Side-chain swaps in a minibinder against a bacterial DUF559 protein

The target is a bacterial DUF559 domain-containing protein, and the sequence used here may represent a single domain of it. The binding site spans several helices and neighbouring loops, combining an aromatic cluster, an aliphatic patch and charged side chains of both signs.

Target sequence: MGKHYLRDKRSPKPLNENVSRVMSSNKAKNTKPELTLRKALFANGIRGYRLNWKNAPGKPDIAFPGKKIAIFVNGCYWHRCPLCELPLPKTNVNFWKKKFENNIDRDKRKRRELCDIGWEVITIWECEIEDNAMNQIITIKKILNNE

The starting binder is a three-helix miniprotein of 68 residues: MSERERLAARAVRFFEALLEADLSPRDFRRLLEEFREFVDEYERGEGSMEELQETLRAMEDFLRELEQ

Co-folded model of the target and the binder:
Amino acid sequence: MGKHYLRDKRSPKPLNENVSRVMSSNKAKNTKPELTLRKALFANGIRGYRLNWKNAPGKPDIAFPGKKIAIFVNGCYWHRCPLCELPLPKTNVNFWKKKFENNIDRDKRKRRELCDIGWEVITIWECEIEDNAMNQIITIKKILNNE
Amino acid sequence: MSERERLAARAVRFFEALLEADLSPRDFRRLLEEFREFVDEYERGEGSMEELQETLRAMEDFLRELEQ
């Protein structure tokens, strides 16, 4: 729940400051499926990963650099999860279709670039985490152990 | 007030509406992430004024849809 602003005599904060403040809030942090997966990794003794790894193409959300394993945790709506088949917004349909197509194309490019340099790429959808985070942990363990 | 400044003021009003909306955490995050991209593009001077205006309108309309 946000707070209504403001007094007349003082300039509002710059646009980027307002956004930064909210992004650091509990409301924004509590919406991250990545955090749920990360907590499950830690709880199950999986160590040695890096977060938001900038040294690999696509900046994987979770990376095991020594094993060249990259994990992307995708929001179902923006990345057009094939499992959910979520509908487009009812208005501005052409705008949103183009937006989502660009996201899909970017995801494909990231995967290709990582694979080209020897990384294995795992995509985990937010719905998969919400449904059964432990299944995702089991899958990750198998890959880490070359199974 | 310049067109760019009018757009920024409108964007602030959208952001305030987003903060006050009674949305699920997922819906809030969806719009907040899109708005973050808009702000980045705006601050870097990227995108035409028409493209930025279209983006903001699309987000405003989507917020209204989610509140229904």
């Amino acid at each position: 729940m946000g707070k209504h602003y403001l007094r007349d005599k003082r300039s509002p904060k710059p646009l980027n400051e307002n956004v930064s403040r909210v992004m650091s809030s509990n409301k924004a942090k509590n919406t991250k499926p990545e955090l749920t997966l990360r907590k499950a990794l830690f709880a199950n003794g999986i160590r040695g990963y890096r977060l938001n790894w900038k040294n690999a193409p696509g900046k994987p959300d979770i990376a095991f650099p020594g094993k060249k394993i990259a994990i992307f945790v995708n929001g179902c709506y923006w990345h057009r999860c094939p499992l959910c088949e979520l509908p487009l917004p009812k208005t501005n349909v052409n705008f949103w279709k183009k937006k989502f197509e660009n996201n899909i194309d970017r995801d494909k490019r990231k995967r290709r670039e990582l694979c080209d340099i020897g990384w294995e790429v795992i995509t985990i959808w937010e719905c998969e985490i919400e449904d059964n985070a432990m299944n995702q942990i089991i899958t990750i363990k198998k890959i880490l152990n070359n199974e | 007030m310049s067109e760019r400044e009018r757009l920024a003021a409108r964007a602030v009003r959208f952001f305030e509406a987003l903060l006050e909306a009674d949305l699920s955490p997922r819906d809030f995050r969806r719009l907040l992430e899109e708005f973050r991209e808009f702000v980045d593009e705006y601050e870097r001077g990227e995108g035409s004024m028409e493209e930025l205006q279209e983006t903001l309108r699309a987000m405003e309309d989507f917020l209204r849809e989610l509140e229904q």

Binder helices 1 and 2 cover the aliphatic patch of target Leu15, Val19, Val22 and Met23, while helices 2 and 3 meet the aromatic cluster of target Tyr77, Trp78, Phe95 and Trp96. All structures are computed, so every effect on binding is a prediction rather than a measurement. Each mutant carries swaps in the binder and is compared with the running best from which it is made, initially the starting design.

Mutant 1. Arg26Pro/Arg29Glu/Ala58Tyr/Asp61Ala alters helices 2 and 3. Both arginines form salt bridges with target Glu126, and Arg26 also pairs with Glu130. Ala58 rests against target Asn92, Phe95 and Trp96, and Asp61 hydrogen-bonds to that asparagine. The combination is predicted to weaken binding. No reliable bound arrangement emerges, and lost charge pairing, a proline in a helix and crowding at position 58 are all possible causes.

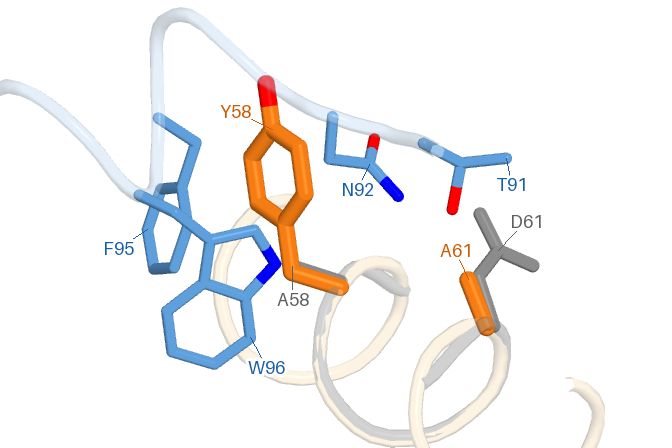
Ala58Tyr and Asp61Ala are overlaid on the earlier pose near target Asn92, Phe95 and Trp96, with old side chains in gray, new ones in orange and target residues in blue. The close-ups each come from a single predicted structure, whose polar contacts are dashed; the text counts only contacts that most of the models share.

Mutant 2. Ala58Thr changes only the helix 3 alanine whose methyl group lies against target Asn92, Phe95 and Trp96. The swap is expected to reduce affinity greatly. The binder can no longer be placed with confidence, which suggests that a branched, partly polar side chain does not fit this close approach to the aromatic rings.

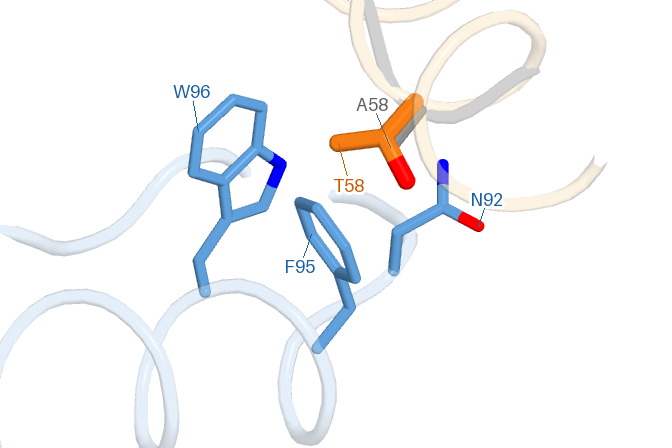
Ala58Thr is superimposed on the earlier pose beside target Asn92, Phe95 and Trp96.

Mutant 3. Asp61Glu lengthens the helix 3 side chain that hydrogen-bonds to target Asn92. Predicted binding is essentially unchanged, and the swap is not kept. Glutamate makes the same bond, so this loop contact appears to accept either length. Elsewhere, binder Glu43 reaches target Asn16, while binder Arg36 comes near the like charge of target Lys32.

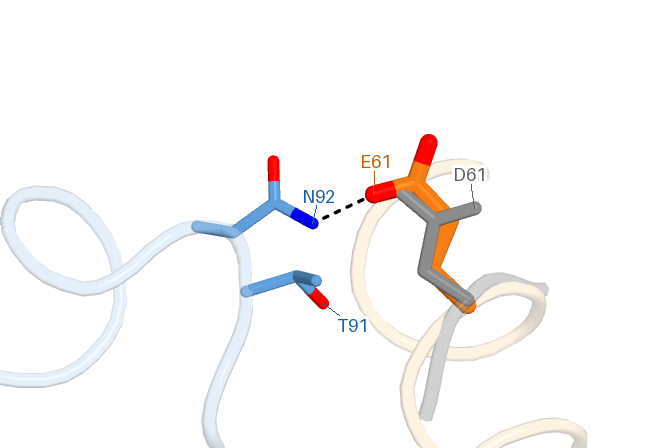
Asp61Glu is shown with target Thr91 and Asn92.

Mutant 4. Phe62Lys puts a flexible, charged side chain in place of the helix 3 ring nestled among target Tyr77, Pro89 and Trp96. The modelled interface deteriorates sharply, leaving no dependable binding mode. Lysine probably cannot reproduce the broad nonpolar face of the ring, and burying its charge there would be costly.

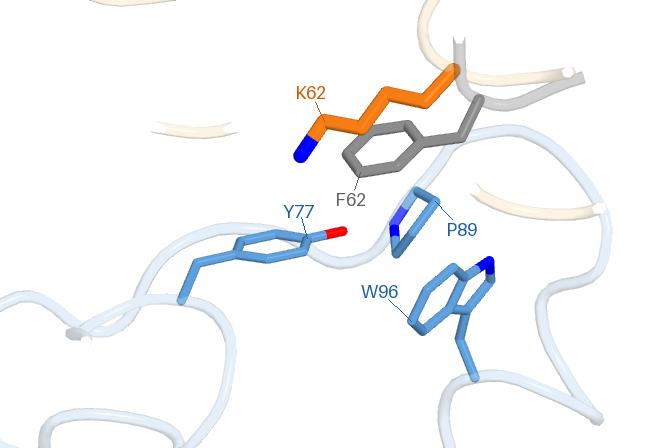
Phe62Lys is shown among target Tyr77, Pro89 and Trp96.

Mutant 5. Glu54Leu replaces a helix 3 glutamate that leans on target Phe95. Expected affinity stays about the same, and the starting design remains the running best. The leucine finds no persistent partner on the target, so its added hydrophobicity apparently goes unused.

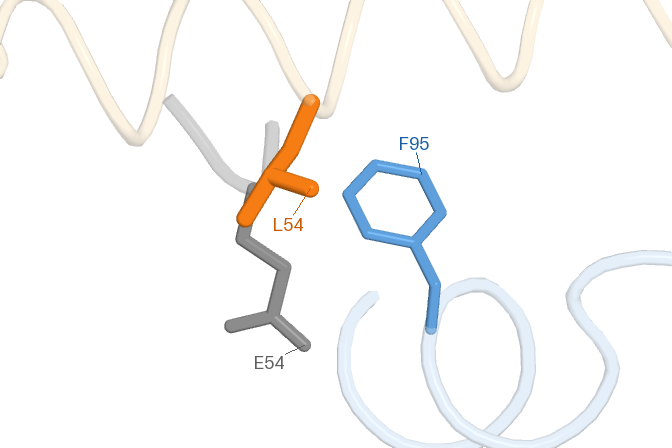
Glu54Leu appears next to target Phe95.

Mutant 6. Glu33Lys/Arg57Gly/Met59Val changes residues that only graze the target, at Trp78, Asn92 and Trp96 respectively. Together the swaps are predicted to weaken binding. The complex is too uncertain to assign new contacts, and the faint original ones do not explain the result. Charge reversal on helix 2 may contribute, as may the poor helix propensity of glycine and valine in helix 3.

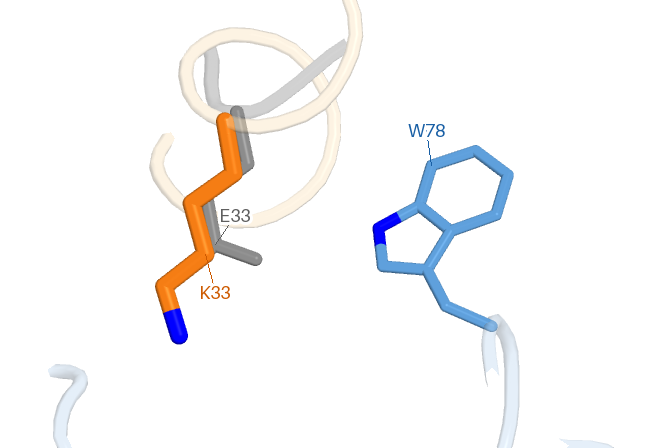
Glu33Lys is laid onto the earlier pose beside target Trp78.

Mutant 7. Leu32Glu/Arg36Asn affects the part of helix 2 facing target Met23, which Leu32 packs against and Arg36 merely brushes. The modelled interface improves, and this mutant becomes the running best. The binder shifts, with Glu32 only skimming target Met23 and Asn30, and Asn36 holding no stable contact. These contacts do not account for the gain, although a less positive helix might sit more easily near target Lys32.

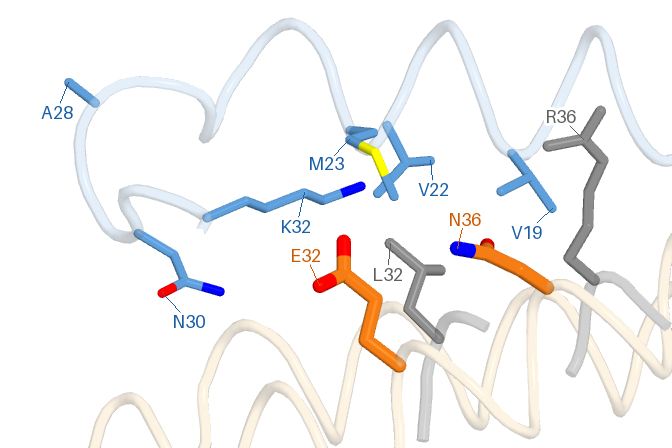
Leu32Glu and Arg36Asn are shown with target Val19, Val22, Met23, Asn30 and Lys32.

Mutant 8. Arg30Ile/Glu34Gln/Glu43Asp runs along helix 2. Arg30 lies against target Tyr77, and Glu34 touches target Trp78 and Trp96 while pairing with Lys99. Glu43 contacts target Pro14, Leu15 and Asn16, hydrogen-bonding to the backbone of the latter two. The set is expected to enhance affinity and is carried forward. Ile30 packs against both Tyr77 and Trp78, with a backbone hydrogen bond to Trp78. Gln34 keeps the tryptophan contacts without the salt bridge, and Asp43 preserves the contacts of the glutamate. Less charge beside the aromatic cluster is a plausible benefit, but no swap is tested alone.

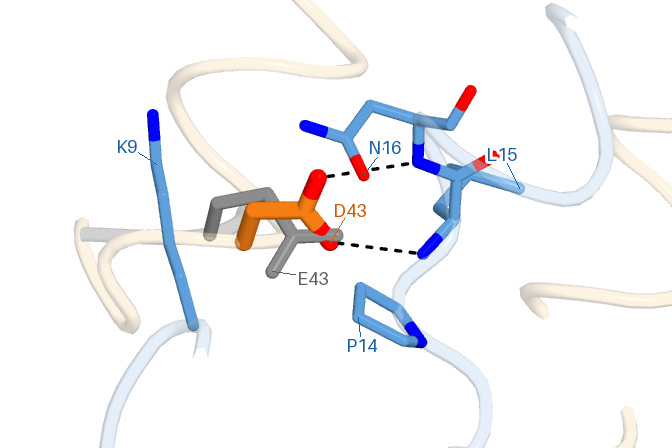
Glu43Asp is shown near target Lys9, Pro14, Leu15 and Asn16.

Mutant 9. Arg26Lys/Gln34Ala/Glu37Asp/Tyr42Met also lies within helix 2. In the running best, Arg26 pairs with target Glu130, Gln34 meets target Trp78 and Trp96, Glu37 has no lasting contact, and Tyr42 rests on target Leu15. These swaps are predicted to strengthen binding, and all are retained. In a shifted pose, Asp37 packs against target Trp78 and forms salt bridges with Lys99 and Arg106. Lys26 only grazes target Glu126, while Ala34 keeps Trp78 and Met42 keeps Leu15. Helix 1 also rearranges its contacts with the aliphatic patch. The new charge pairing may outweigh the losses, though its share cannot be separated.

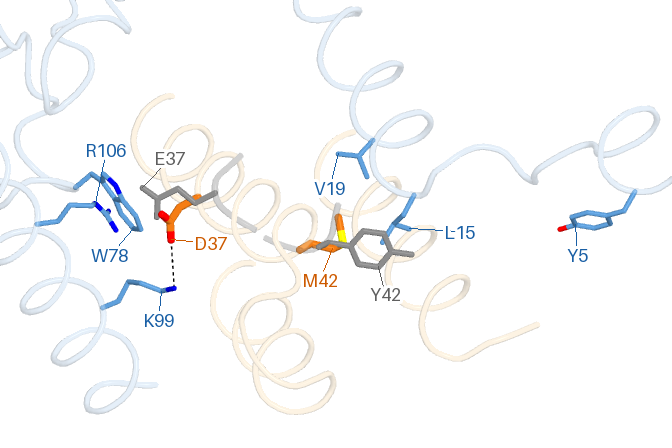
Tyr42Met and Glu37Asp appear with target Leu15, Val19, Trp78, Lys99 and Arg106.

Mutant 10. Ala34Ile enlarges a helix 2 residue that touches target Trp78. The modelled interface improves, making this the running best. Ile34 reaches both Trp78 and Trp96 of the target, probably filling the space better than alanine and without the polar end of the earlier glutamate or glutamine. As the binder resettles, its Glu33 gains hydrogen bonds to target His79 and the Gly75 backbone. Binder Asp37 loses target Lys99, and binder Met42 leaves target Leu15.

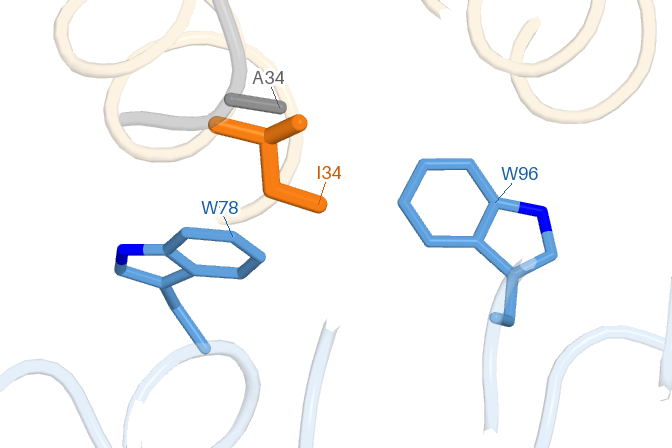
Ala34Ile is shown beside target Trp78 and Trp96.

Mutant 11. Glu5Val/Glu33Gln/Arg44Asn/Phe62Leu involves all three helices. Glu5 brushes target Leu15, and Arg44 has no regular partner. Glu33 bonds to target Gly75 and His79 and lies against Trp78, while Phe62 sits among target Tyr77, Pro89 and Trp96. The combination is expected to reduce affinity substantially and is dropped. The pose moves, Gln33 trades the glutamate's contacts for a hydrogen bond to target Glu126, and Leu62 fails to reach Tyr77. Either loss could underlie the decline.

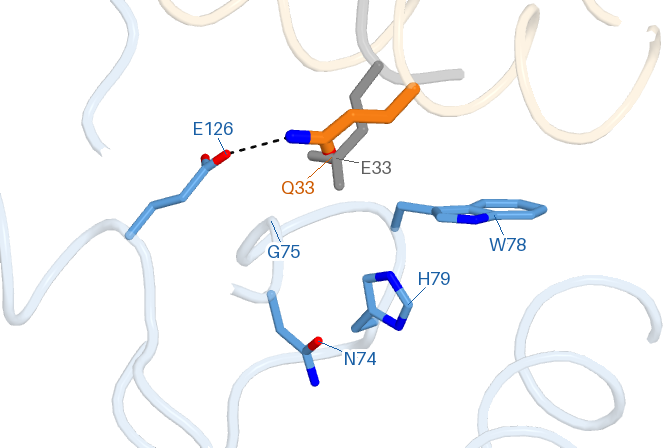
Glu33Gln is shown with target Asn74, Gly75, Trp78, His79 and Glu126.

Mutant 12. Lys26Glu/Phe62Met replaces a lysine that now has no stable target contact, along with the ring that meets target Tyr77, Pro89 and Trp96. The pair is predicted to weaken binding. Glu26 lies close to the like charge of target Glu130, and Met62 keeps Pro89 and Trp96 but loses Tyr77. Binder Glu33 also gives up its bond to target Gly75. Repulsion and incomplete packing are both credible explanations.

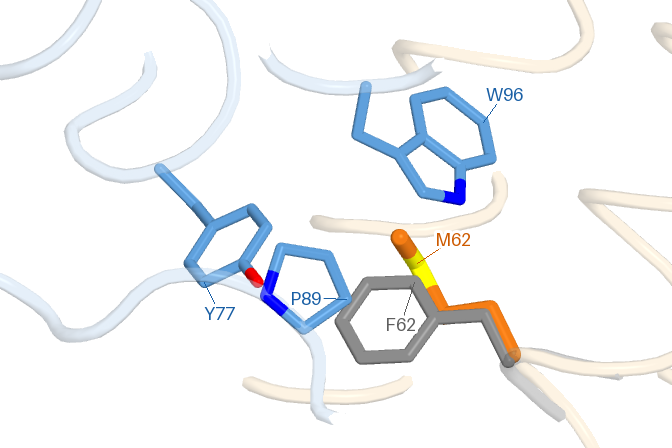
Phe62Met appears among target Tyr77, Pro89 and Trp96.

Mutant 13. Ala58Trp introduces an indole where alanine contacts target Asn92, Phe95 and Trp96. The modelled interface deteriorates severely. Trp58 instead lies against target Tyr77, Pro89 and Trp96, the usual partners of binder Phe62. The binder shifts, separating its Thr55, Met59 and Asp61 from target Phe95, Trp96 and Asn92 respectively. As with threonine, added bulk seems to prevent helix 3 from seating closely.

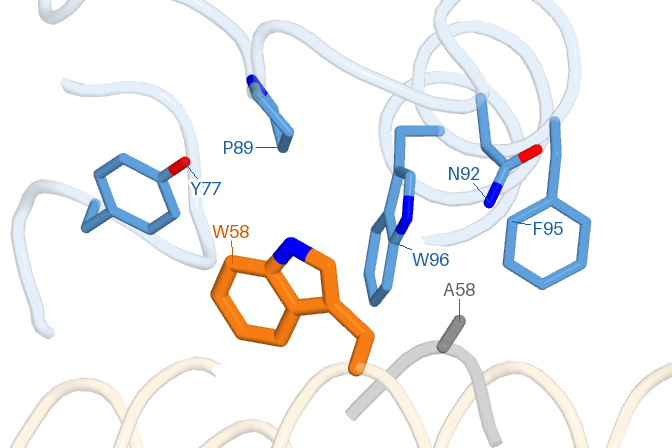
Ala58Trp is shown with target Tyr77, Pro89, Asn92, Phe95 and Trp96.

Mutant 14. Val39Glu/Asp43Met alters the end of helix 2, where Val39 packs against target Val19 and Met23 and Asp43 hydrogen-bonds to target Asn16. Predicted affinity is little changed, so the running best stands. Neither new residue holds a target contact. In the shifted pose, however, binder Val12, Leu19 and Lys26 engage target Leu15, Val22 and Glu130 respectively, which may compensate.

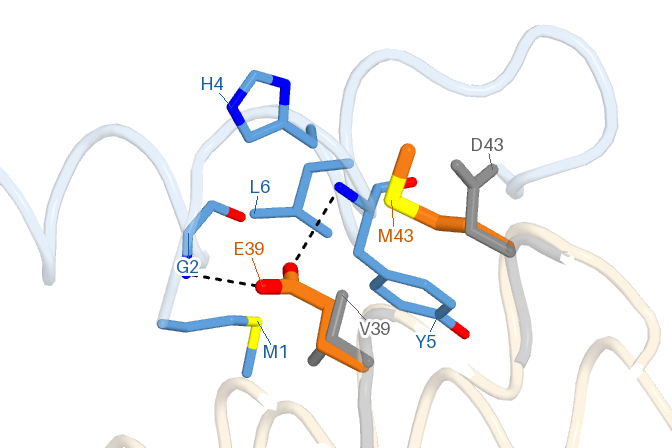
Asp43Met and Val39Glu are shown with target Met1, Gly2, His4, Tyr5 and Leu6, with the old binder overlaid on the new pose.

Mutant 15. Glu5Leu/Glu33Asp/Glu41Lys exchanges glutamates on helices 1 and 2. Glu5 lightly touches target Leu15, Glu33 engages target Gly75, Trp78 and His79, and Glu41 forms a salt bridge with target Lys99. The swaps are predicted to weaken binding greatly, and no trustworthy pose remains. Aspartate may be too short to keep the hydrogen bonds, and Lys41 may repel Lys99.

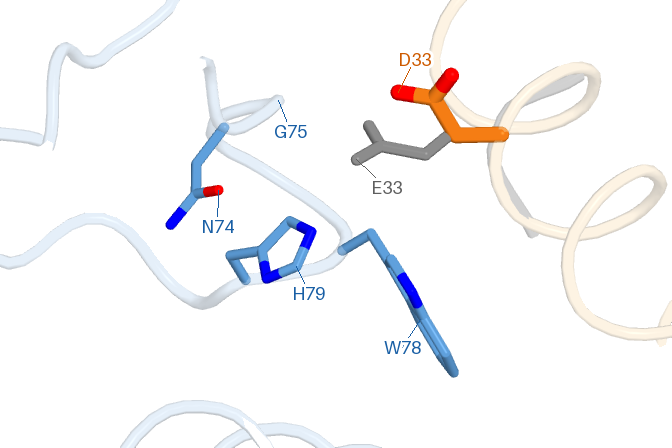
Glu33Asp is superimposed on the earlier pose near target Asn74, Gly75, Trp78 and His79.

Mutant 16. Glu33Ser/Ala58Gly shortens the glutamate bonded to target Gly75 and His79 and removes the methyl group facing target Asn92, Phe95 and Trp96. This pair is expected to reduce affinity and is not adopted. Ser33 bonds to target Glu126 instead, and Gly58 only skims Asn92 and Trp96. The repositioned binder gains some aromatic packing along helix 2 but loses its salt bridges to target Glu126 and Arg106. Lost reach at position 33, or looser packing and added flexibility at position 58, could be responsible.

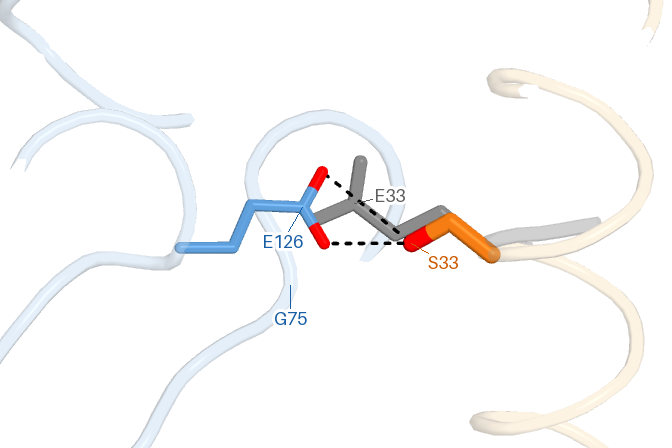
Glu33Ser is shown with target Gly75 and Glu126, with the old binder laid onto the new pose.

The best design overall is mutant 10, which is predicted to bind far more strongly than the starting design. It carries Arg26Lys/Arg30Ile/Leu32Glu/Glu34Ile/Arg36Asn/Glu37Asp/Tyr42Met/Glu43Asp.

Final sequence: MSERERLAARAVRFFEALLEADLSPKDFRILEEIFNDFVDEMDRGEGSMEELQETLRAMEDFLRELEQ

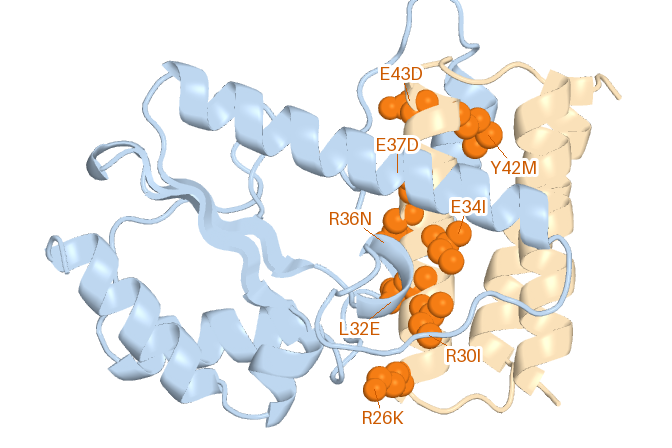
The whole final complex is shown with the target in pale blue, the binder in pale orange and side chains that differ from the start as orange spheres.

Against the target's aromatic cluster, the predictions favor closely fitted nonpolar side chains. Single swaps give the clearest support for a small alanine at binder position 58, a phenylalanine at 62 and an isoleucine at 34. Binder Ile30, against target Tyr77, fits the same pattern but arrives with other swaps. On the aliphatic patch, the favored design uses binder Ala8, Val12, Phe15 and Phe35, none of which is varied here.

Around this core, the predictions favor complementary polar groups: binder Glu33 toward target Gly75 and His79, Asp37 toward Arg106, Glu41 toward Lys99, and Arg29 toward Glu126 and Glu130. Every mutant that replaces Glu33 has weaker predicted binding, although each carries other swaps too. Binder positions 39, 43, 54 and 61 tolerate the replacements tried. The models argue against extra bulk at position 58 and loss of the ring at 62, and, less certainly, against altering Glu33 or placing like charges opposite target Glu126, Glu130 or Lys99.